The target is FkpA, an FKBP-type peptidyl-prolyl cis-trans isomerase from Haemophilus.

Target sequence: MLKIQKLSIAALMVSAVISGQVFAEDNTFDEKAASYAVGTLMGSQMKDLVDSHKEVIKYDNARILDGLKDALEGKVDVRKDEKIQKTLESIEAIQRFKPSM

Starting nanobody, numbered sequentially along the chain: QVQLVESGGGSVQAGGSLRLSCVASGDISRVEIMGWFRQAPGKEREGVAALLVRFGDKYYADSVKGRFTVSLDNAKNTVYLQMNSLKPEDTALYYCAAFPRSEDFLSFLNQKSYWGQGTQVTVSA

Predicted starting complex, target first:
Amino acid sequence: MLKIQKLSIAALMVSAVISGQVFAEDNTFDEKAASYAVGTLMGSQMKDLVDSHKEVIKYDNARILDGLKDALEGKVDVRKDEKIQKTLESIEAIQRFKPSM
Amino acid sequence: QVQLVESGGGSVQAGGSLRLSCVASGDISRVEIMGWFRQAPGKEREGVAALLVRFGDKYYADSVKGRFTVSLDNAKNTVYLQMNSLKPEDTALYYCAAFPRSEDFLSFLNQKSYWGQGTQVTVSA
């Protein structure tokens, strides 16, 4: 239920942007509110991940935010950074196998 | 799809050794993690050892660290579990598992998994 609602909200926001030219007077699509809404959607899913891993990995939320900011600004690209890719694979192995650390 | 076939299980006395093999076939080019799980009767399945296919890093459960070694032969698409100094507590059905690369954040949590049929290891006192 909640996943379906989240997807519907994102789809509605995209549709509203596409239709902007058909309205008569001052168009008031609030891009700041849209940006904040997208941020809270992603943040809620990130919180679910952090909570689901908490027994094996202690994430630093401030450092997560640093990575998010750098990626949004184009300063880092996970598809081209083997060190980050290796770290993500290690996280997956640790979560699935729960080894002694 | 990925197919995994384990072999090498059997019965040994405590202190003995066994080597398990898992041959991977099919669409294996995107597999990023391979490893071994085990399940003893009446217990939950637990991770034993994992290997990052691309990077070579290895991970072990505390109960097997120093006794078991996971390795990969890329030429044969075969992952091994060398089990030394076996204890009765190691008695279990051992499963090979393979996990493909995640392509986005949500897939990172819900990654597909492939499993073998399992091979029995029995260690008598």
């Amino acid at each position: 239920m909640l996943k379906i609602q989240k997807l519907s909200i994102a789809a509605l926001m995209v549709s509203a942007v596409i239709s902007g030219q058909v309205f008569a007077e001052d168009n008031t699509f609030d891009e700041k509110a849209a940006s904040y809404a997208v941020g809270t959607l992603m943040g809620s899913q990130m919180k679910d991940l952090v909570d689901s891993h908490k027994e094996v990995i202690k994430y630093d939320n401030a450092r997560i935010l640093d990575g998010l900011k750098d990626a949004l600004e184009g300063k880092v690209d996970v598809r081209k950074d083997e060190k980050i890719q290796k770290t993500l694979e290690s996280i997956e192995a640790i979560q699935r196998f729960k080894p002694s650390m | 799809q990925v197919q995994l076939v384990e072999s090498g299980g059997g019965s040994v006395q405590a202190g003995g050794s066994l080597r398990l093999s898992c041959v991977a076939s099919g669409d294996i080019s995107r597999v990023e993690i391979m490893g071994w799980f085990r399940q003893a009767p009446g217990k939950e399945r637990e991770g034993v050892a994992a290997l990052l296919v691309r990077f070579g890093d290895k991970y072990y459960a505390d109960s097997v660290k120093g006794r078991f070694t996971v390795s990969l032969d890329n030429a044969k698409n075969t992952v091994y579990l060398q089990m030394n100094s076996l204890k009765p507590e190691d008695t279990a059905l051992y499963y090979c598992a393979a996990f493909p690369r995640s392509e986005d954040f949500l897939s990172f949590l819900n990654q597909k998994s492939y499993w073998g049929q399992g091979t029995q290891v029995t260690v008598s006192a």

All structures and binding effects here are computed estimates that await confirmation by experiment.

What does A50→G + R54→D in the nanobody do to binding? Nothing notable: predicted binding holds steady, and the starting design remains the parent sequence. Both substitutions lie in CDR2. Glycine nearly loses contact with target F97, while aspartate gives up a salt bridge to target E82 and a hydrogen bond to Q85 and sits near the like-charged E89. Binder I33 and Y59 now meet F97, which may compensate.

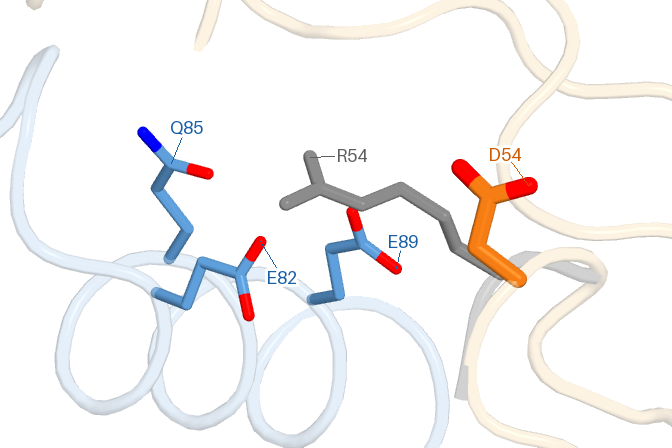
R54→D near target E82, Q85 and E89, with the old side chain gray, the new one orange and target residues blue. Dashes in these pictures mark polar contacts in a single prediction; the text follows the consensus of the predictions, so the two can differ.

Does the F55→V + F99→H candidate outperform the parent sequence? No, it is predicted to bind far worse. In the parent sequence, F55 of CDR2 lies against target Q85, K86 and E89, and F99 of CDR3 against target R96 and F97. The candidate cannot be placed reliably, perhaps because one or both phenyl rings supply essential packing.

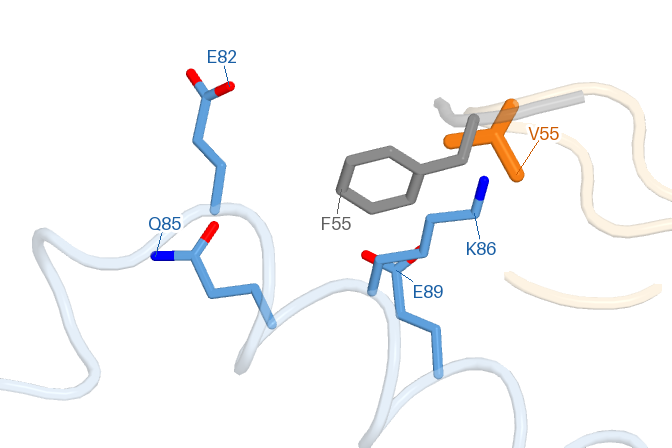
F55→V beside target E82, Q85, K86 and E89.

Is E32→Q + R54→Y expected to increase affinity? No, little change is expected, and neither substitution is kept. Glutamine in CDR1 removes a negative charge near target E89 and E92 and hydrogen-bonds to E92. Tyrosine trades the salt bridge with target E82 for a hydrogen bond and loses Q85. A gain and a loss may be cancelling.

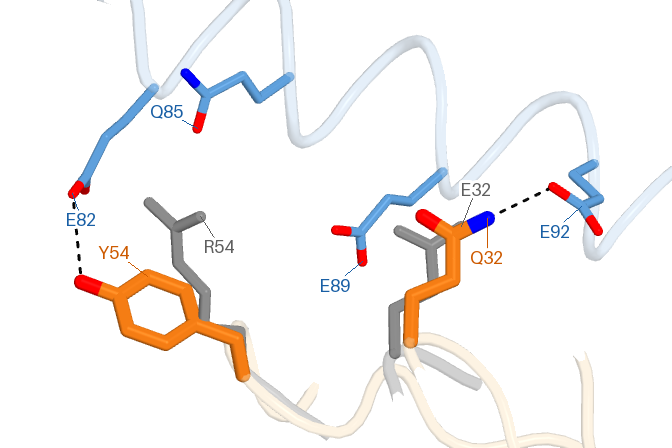
E32→Q + R54→Y with target E82, Q85, E89 and E92.

Would I33→V + R54→S leave binding unaffected? No, predicted binding drops steeply. Binder I33 originally rests on target E92 and A93, while R54 reaches target E82 and Q85. With both shortened, no credible complex emerges. Other replacements of the arginine are tolerated, so suspicion falls on valine or the combination.

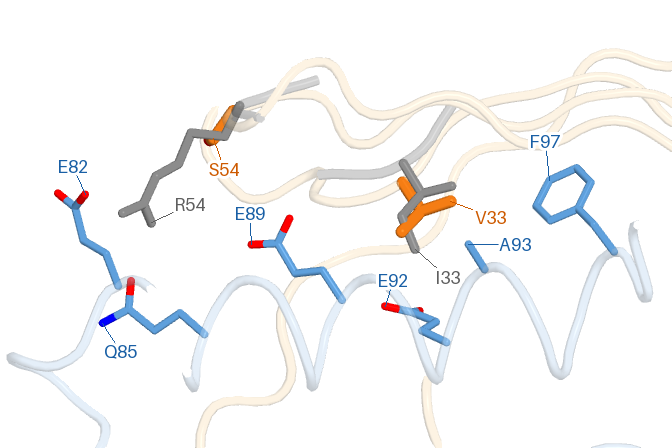
I33→V + R54→S with target E82, Q85, E92 and A93.

Should we worry about what E32→K + S102→G does to binding? No, it is predicted to enhance it, and this candidate becomes the parent sequence. Lysine keeps the contact with target E89 and replaces like-charge proximity with a salt bridge to E92. Glycine in CDR3 gives up serine's hydrogen bond to that same glutamate, and binder F105 leaves target Q45 and M46. A positive charge plausibly suits this acidic patch, though glycine may contribute too.

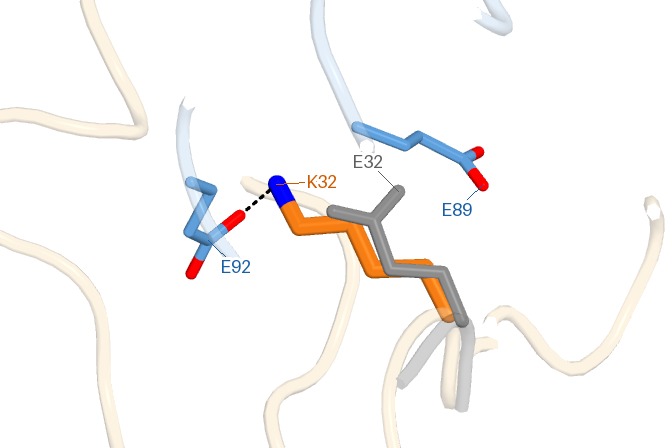
E32→K beside target E89 and E92.

Is binding preserved, improved or reduced following F105→D + F108→Y? Preserved, by prediction, so the parent sequence stays. In CDR3, aspartate reaches target R79 where F105 had no stable partner, and binder L106 joins it. Tyrosine keeps target L88 but exchanges L49 for Q85. The loop seems to swap contacts without profit.

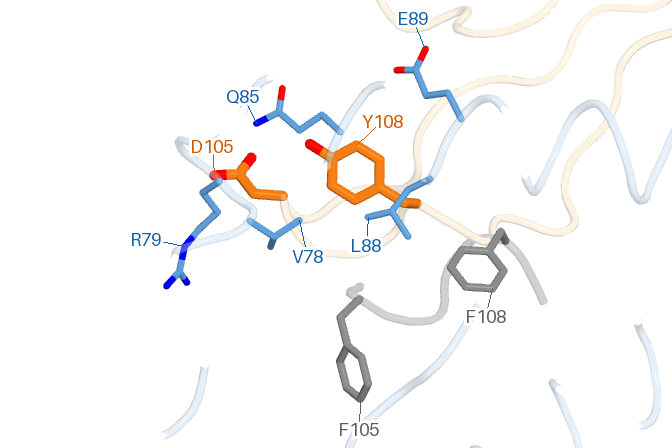
F105→D + F108→Y near target R79, Q85 and L88, with the old binder overlaid on the new pose.

What does F108→Y + S113→P do to binding? It greatly weakens modelled binding. Tyrosine keeps target L88 but loses L49, and proline loses serine's faint touch on target R96. Framework F37 also leaves R96, and Y60 loses its backbone pairing with target S100, although binder D62 gains bonds there. Since the same tyrosine was tolerated beside F105→D, proline's constraint on the CDR3 backbone is the likelier cause.

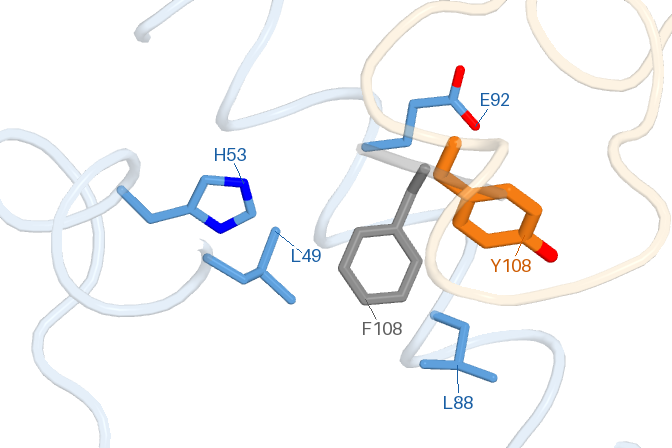
F108→Y among target L49, H53, L88 and E92.

Does F55→N + F99→Y bind better than the parent sequence? No, it is predicted to do far worse, with no trustworthy bound structure. A small amide replaces the ring lying along target Q85, K86 and E89, and a hydroxyl joins the ring facing R96 and F97. Added polarity may disrupt either patch.

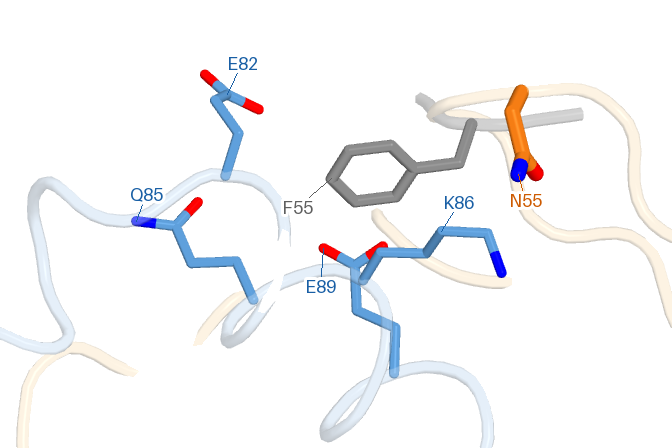
F55→N beside target E82, Q85, K86 and E89.

Should we expect D104→A + L109→F to raise affinity? No, it should stay about level, and the pair is set aside. CDR3 position 104 has no lasting target contact before or after, and phenylalanine meets target L49 as leucine did. Binder Q111 loses a backbone hydrogen bond with target R96 at no evident cost.

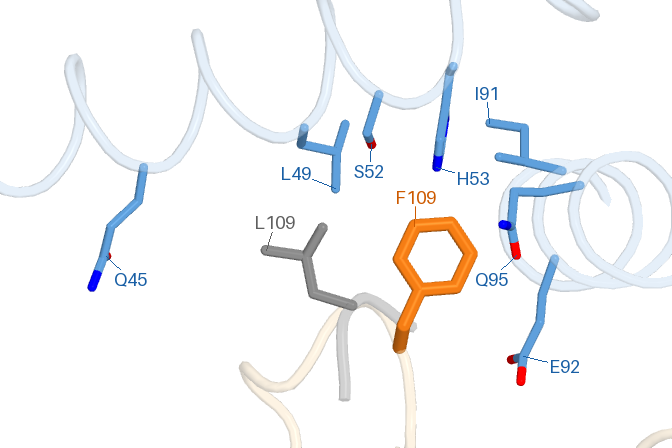
L109→F among target Q45, L49, I91 and their neighbors.

Is it true that F55→I + D57→T leaves binding alone? No, computed binding falls sharply, and the nanobody's placement becomes uncertain. These CDR2 substitutions remove both the ring against target K86 and the carboxylate that pairs with its charge. Isoleucine is still hydrophobic, so the missing ingredient may be the ring's flat shape, the salt bridge or both.

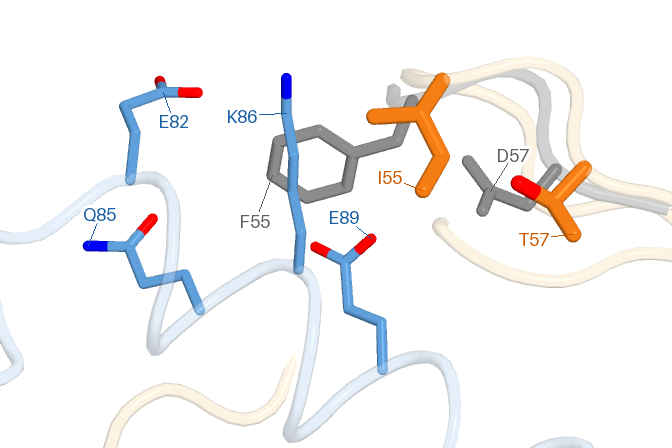
F55→I + D57→T with target E82, Q85, K86 and E89.

Is L52→F + F108→L any cause for concern? Yes, binding is predicted to worsen greatly. In the parent sequence, L52 of CDR2 fits against target E89 and S90, and binder F108 against target L49 and L88. Crowding at the first site or lost reach at the second could be responsible, but there is no dependable structure to tell us.

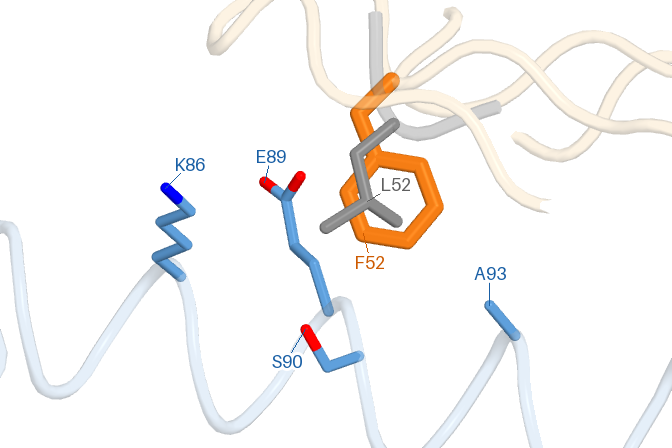
L52→F among target K86, E89, S90 and A93.

Does R54→H + L109→I preserve, improve or reduce binding? Predicted binding is preserved, and the parent sequence stands. Histidine loses arginine's bonds to target E82 and Q85 and only grazes E82, while isoleucine scarcely reaches target L49. A new salt bridge from binder R101 to target E89 may make up the difference.

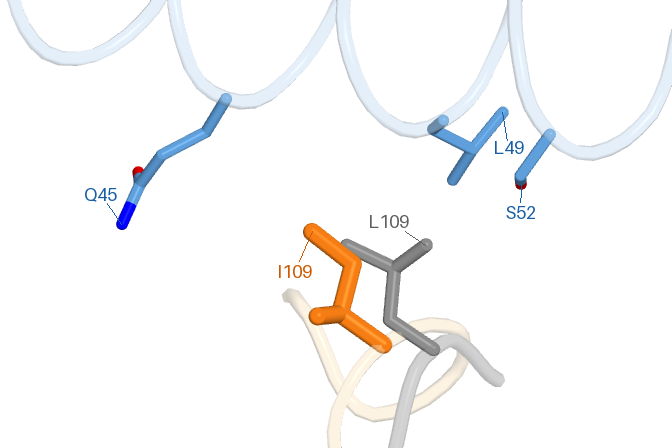
L109→I near target Q45, L49 and S52.

What happens to binding with P100→A + Q111→S? It strengthens in the prediction, and this candidate becomes the parent sequence. Position 111 exchanges a backbone hydrogen bond with target R96 for a hydrogen bond to E92, whose carboxylate suits serine's hydroxyl. Binder position 100 makes no persistent contact either way, though removing proline may let CDR3 settle differently. We cannot divide the credit.

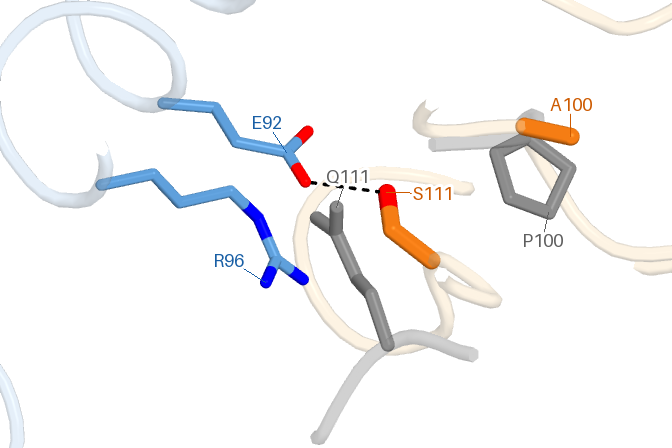
P100→A + Q111→S with target E92 and R96.

Does F55→V + F105→K outperform this parent sequence? No, its modelled binding is far weaker. Valine retains target K86 but loses Q85 and E89, and binder Y60 loses its backbone pairing with target S100. Binder F105 has come to rest on target R79, which the like-charged lysine hardly touches. Every candidate lacking F55 has fared badly, suggesting that its broad ring matters, though it is never changed alone.

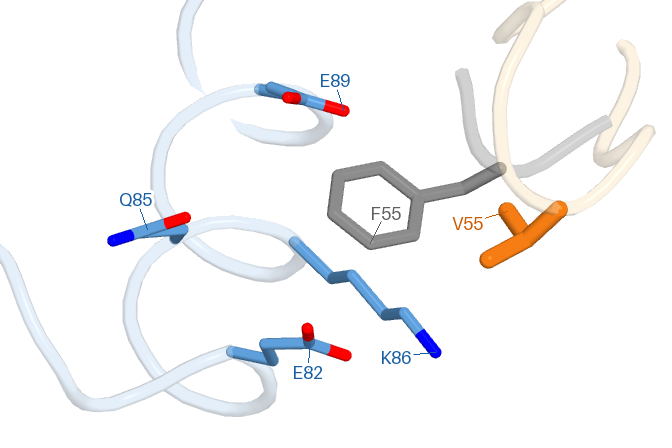
F55→V with target E82, Q85, K86 and E89.

Is K32→T + A50→M expected to increase affinity? No, a decrease is expected. Threonine still meets target E89 but cannot form the salt bridge to E92. Methionine extends beyond alanine's contact with target F97 to A93 and R96. Binder G47, Y59 and A61 gain contact with F97 as I33 and F37 lose it. The lost charge, the rearranged packing or both may be to blame.

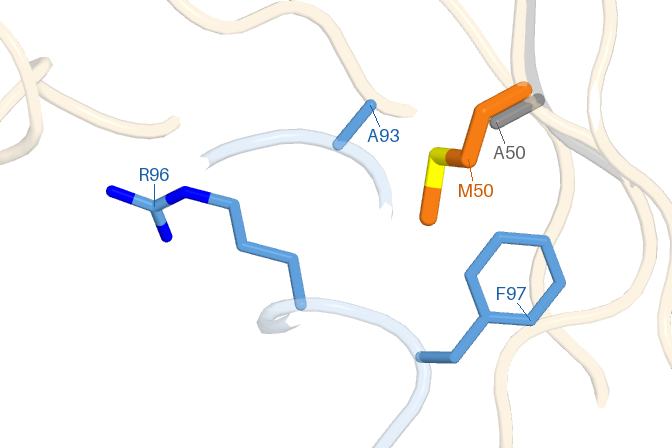
A50→M beside target A93, R96 and F97.

Would binding be unaffected by M34→L + G35→T? No, it is predicted to drop a long way. Both original CDR1 residues just brush target F97; threonine still does, while leucine does not. Binder I33 loses F97, and Y59 loses target A93 and P99, despite some gains elsewhere. The harm may be indirect, through altered support for neighboring side chains.

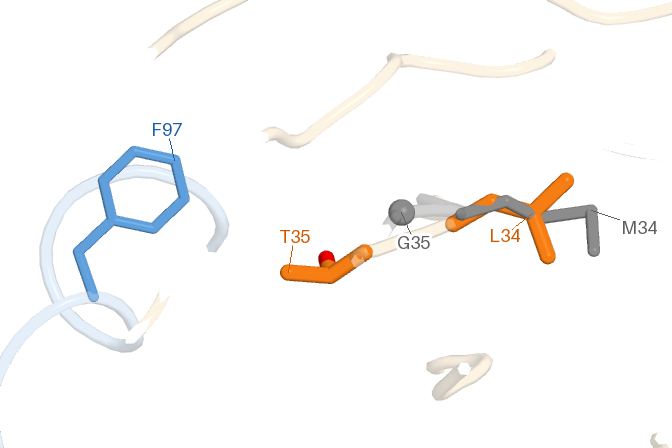
M34→L + G35→T near target F97.

Need we worry about I33→V + A50→F? Yes, predicted binding worsens. Valine holds target E92 and A93 but loses F97, while the new ring lies against target R96 and F97. The nanobody shifts and makes other contacts, but its K32 loses the salt bridge and its F37 leaves F97. Extra bulk at position 50 may be displacing the binder.

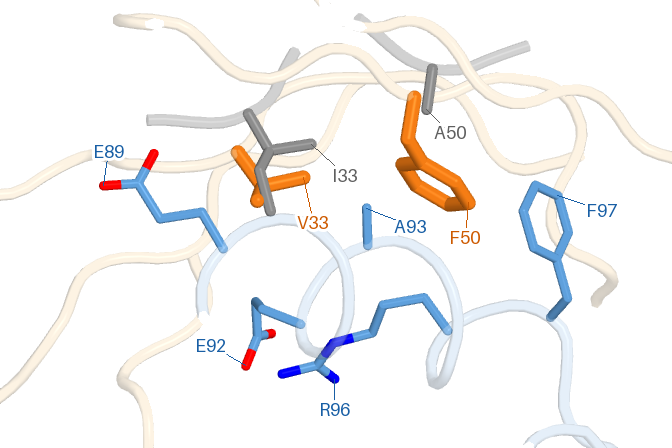
I33→V + A50→F with target E92, A93, R96 and F97.

Is binding preserved, improved or reduced after A50→W + F99→L? Greatly reduced, according to the prediction. Tryptophan reaches target K98 as well as F97, and leucine keeps phenylalanine's partners, target R96 and F97. Binder F37 loses target R96, and Y59 loses target M101. These modest changes do not fully explain so large a fall, though enlarging position 50 again accompanies a loss.

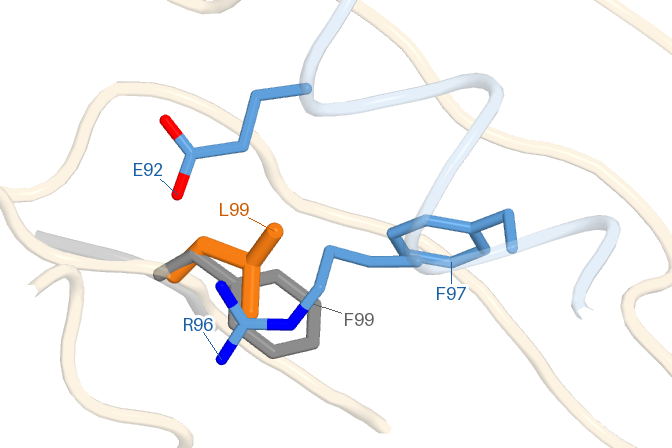
F99→L beside target E92, R96 and F97.

The best design overall carries E32→K + P100→A + S102→G + Q111→S. It is predicted to bind far better than the starting nanobody, with moderate confidence in the modelled interface.

Final sequence: QVQLVESGGGSVQAGGSLRLSCVASGDISRVKIMGWFRQAPGKEREGVAALLVRFGDKYYADSVKGRFTVSLDNAKNTVYLQMNSLKPEDTALYYCAAFARGEDFLSFLNSKSYWGQGTQVTVSA

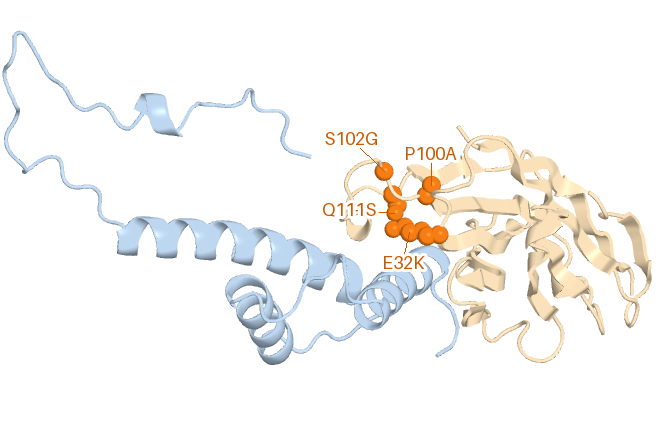
The final complex, with the target pale blue, the binder pale orange and side chains that differ from the start as orange spheres.

So what does this target want from a binder? The predictions favor meeting its acidic E89 and E92 with lysine at binder position 32 and a small hydrogen-bond donor at 111, alongside their companion substitutions, glycine at 102 and alanine at 100. They favor keeping binder F55 along the target helix at Q85, K86 and E89, flanked by the binder's L52 and acidic D57. Around target F97 they favor a hydrophobic cradle of binder I33, F37, F99 and a small residue at 50. Binder Y59, Y60 and D62 extend the interface to the target loop around S100.

Binder positions 54, 104 and 109 appear more forgiving, though serine at 54 is in doubt. Since every substitution comes paired, the cautions are inferences: the predictions argue against losing the phenylalanine at 55 or 99, adding bulk at 50 or 52, disturbing M34 and G35, or placing proline at 113.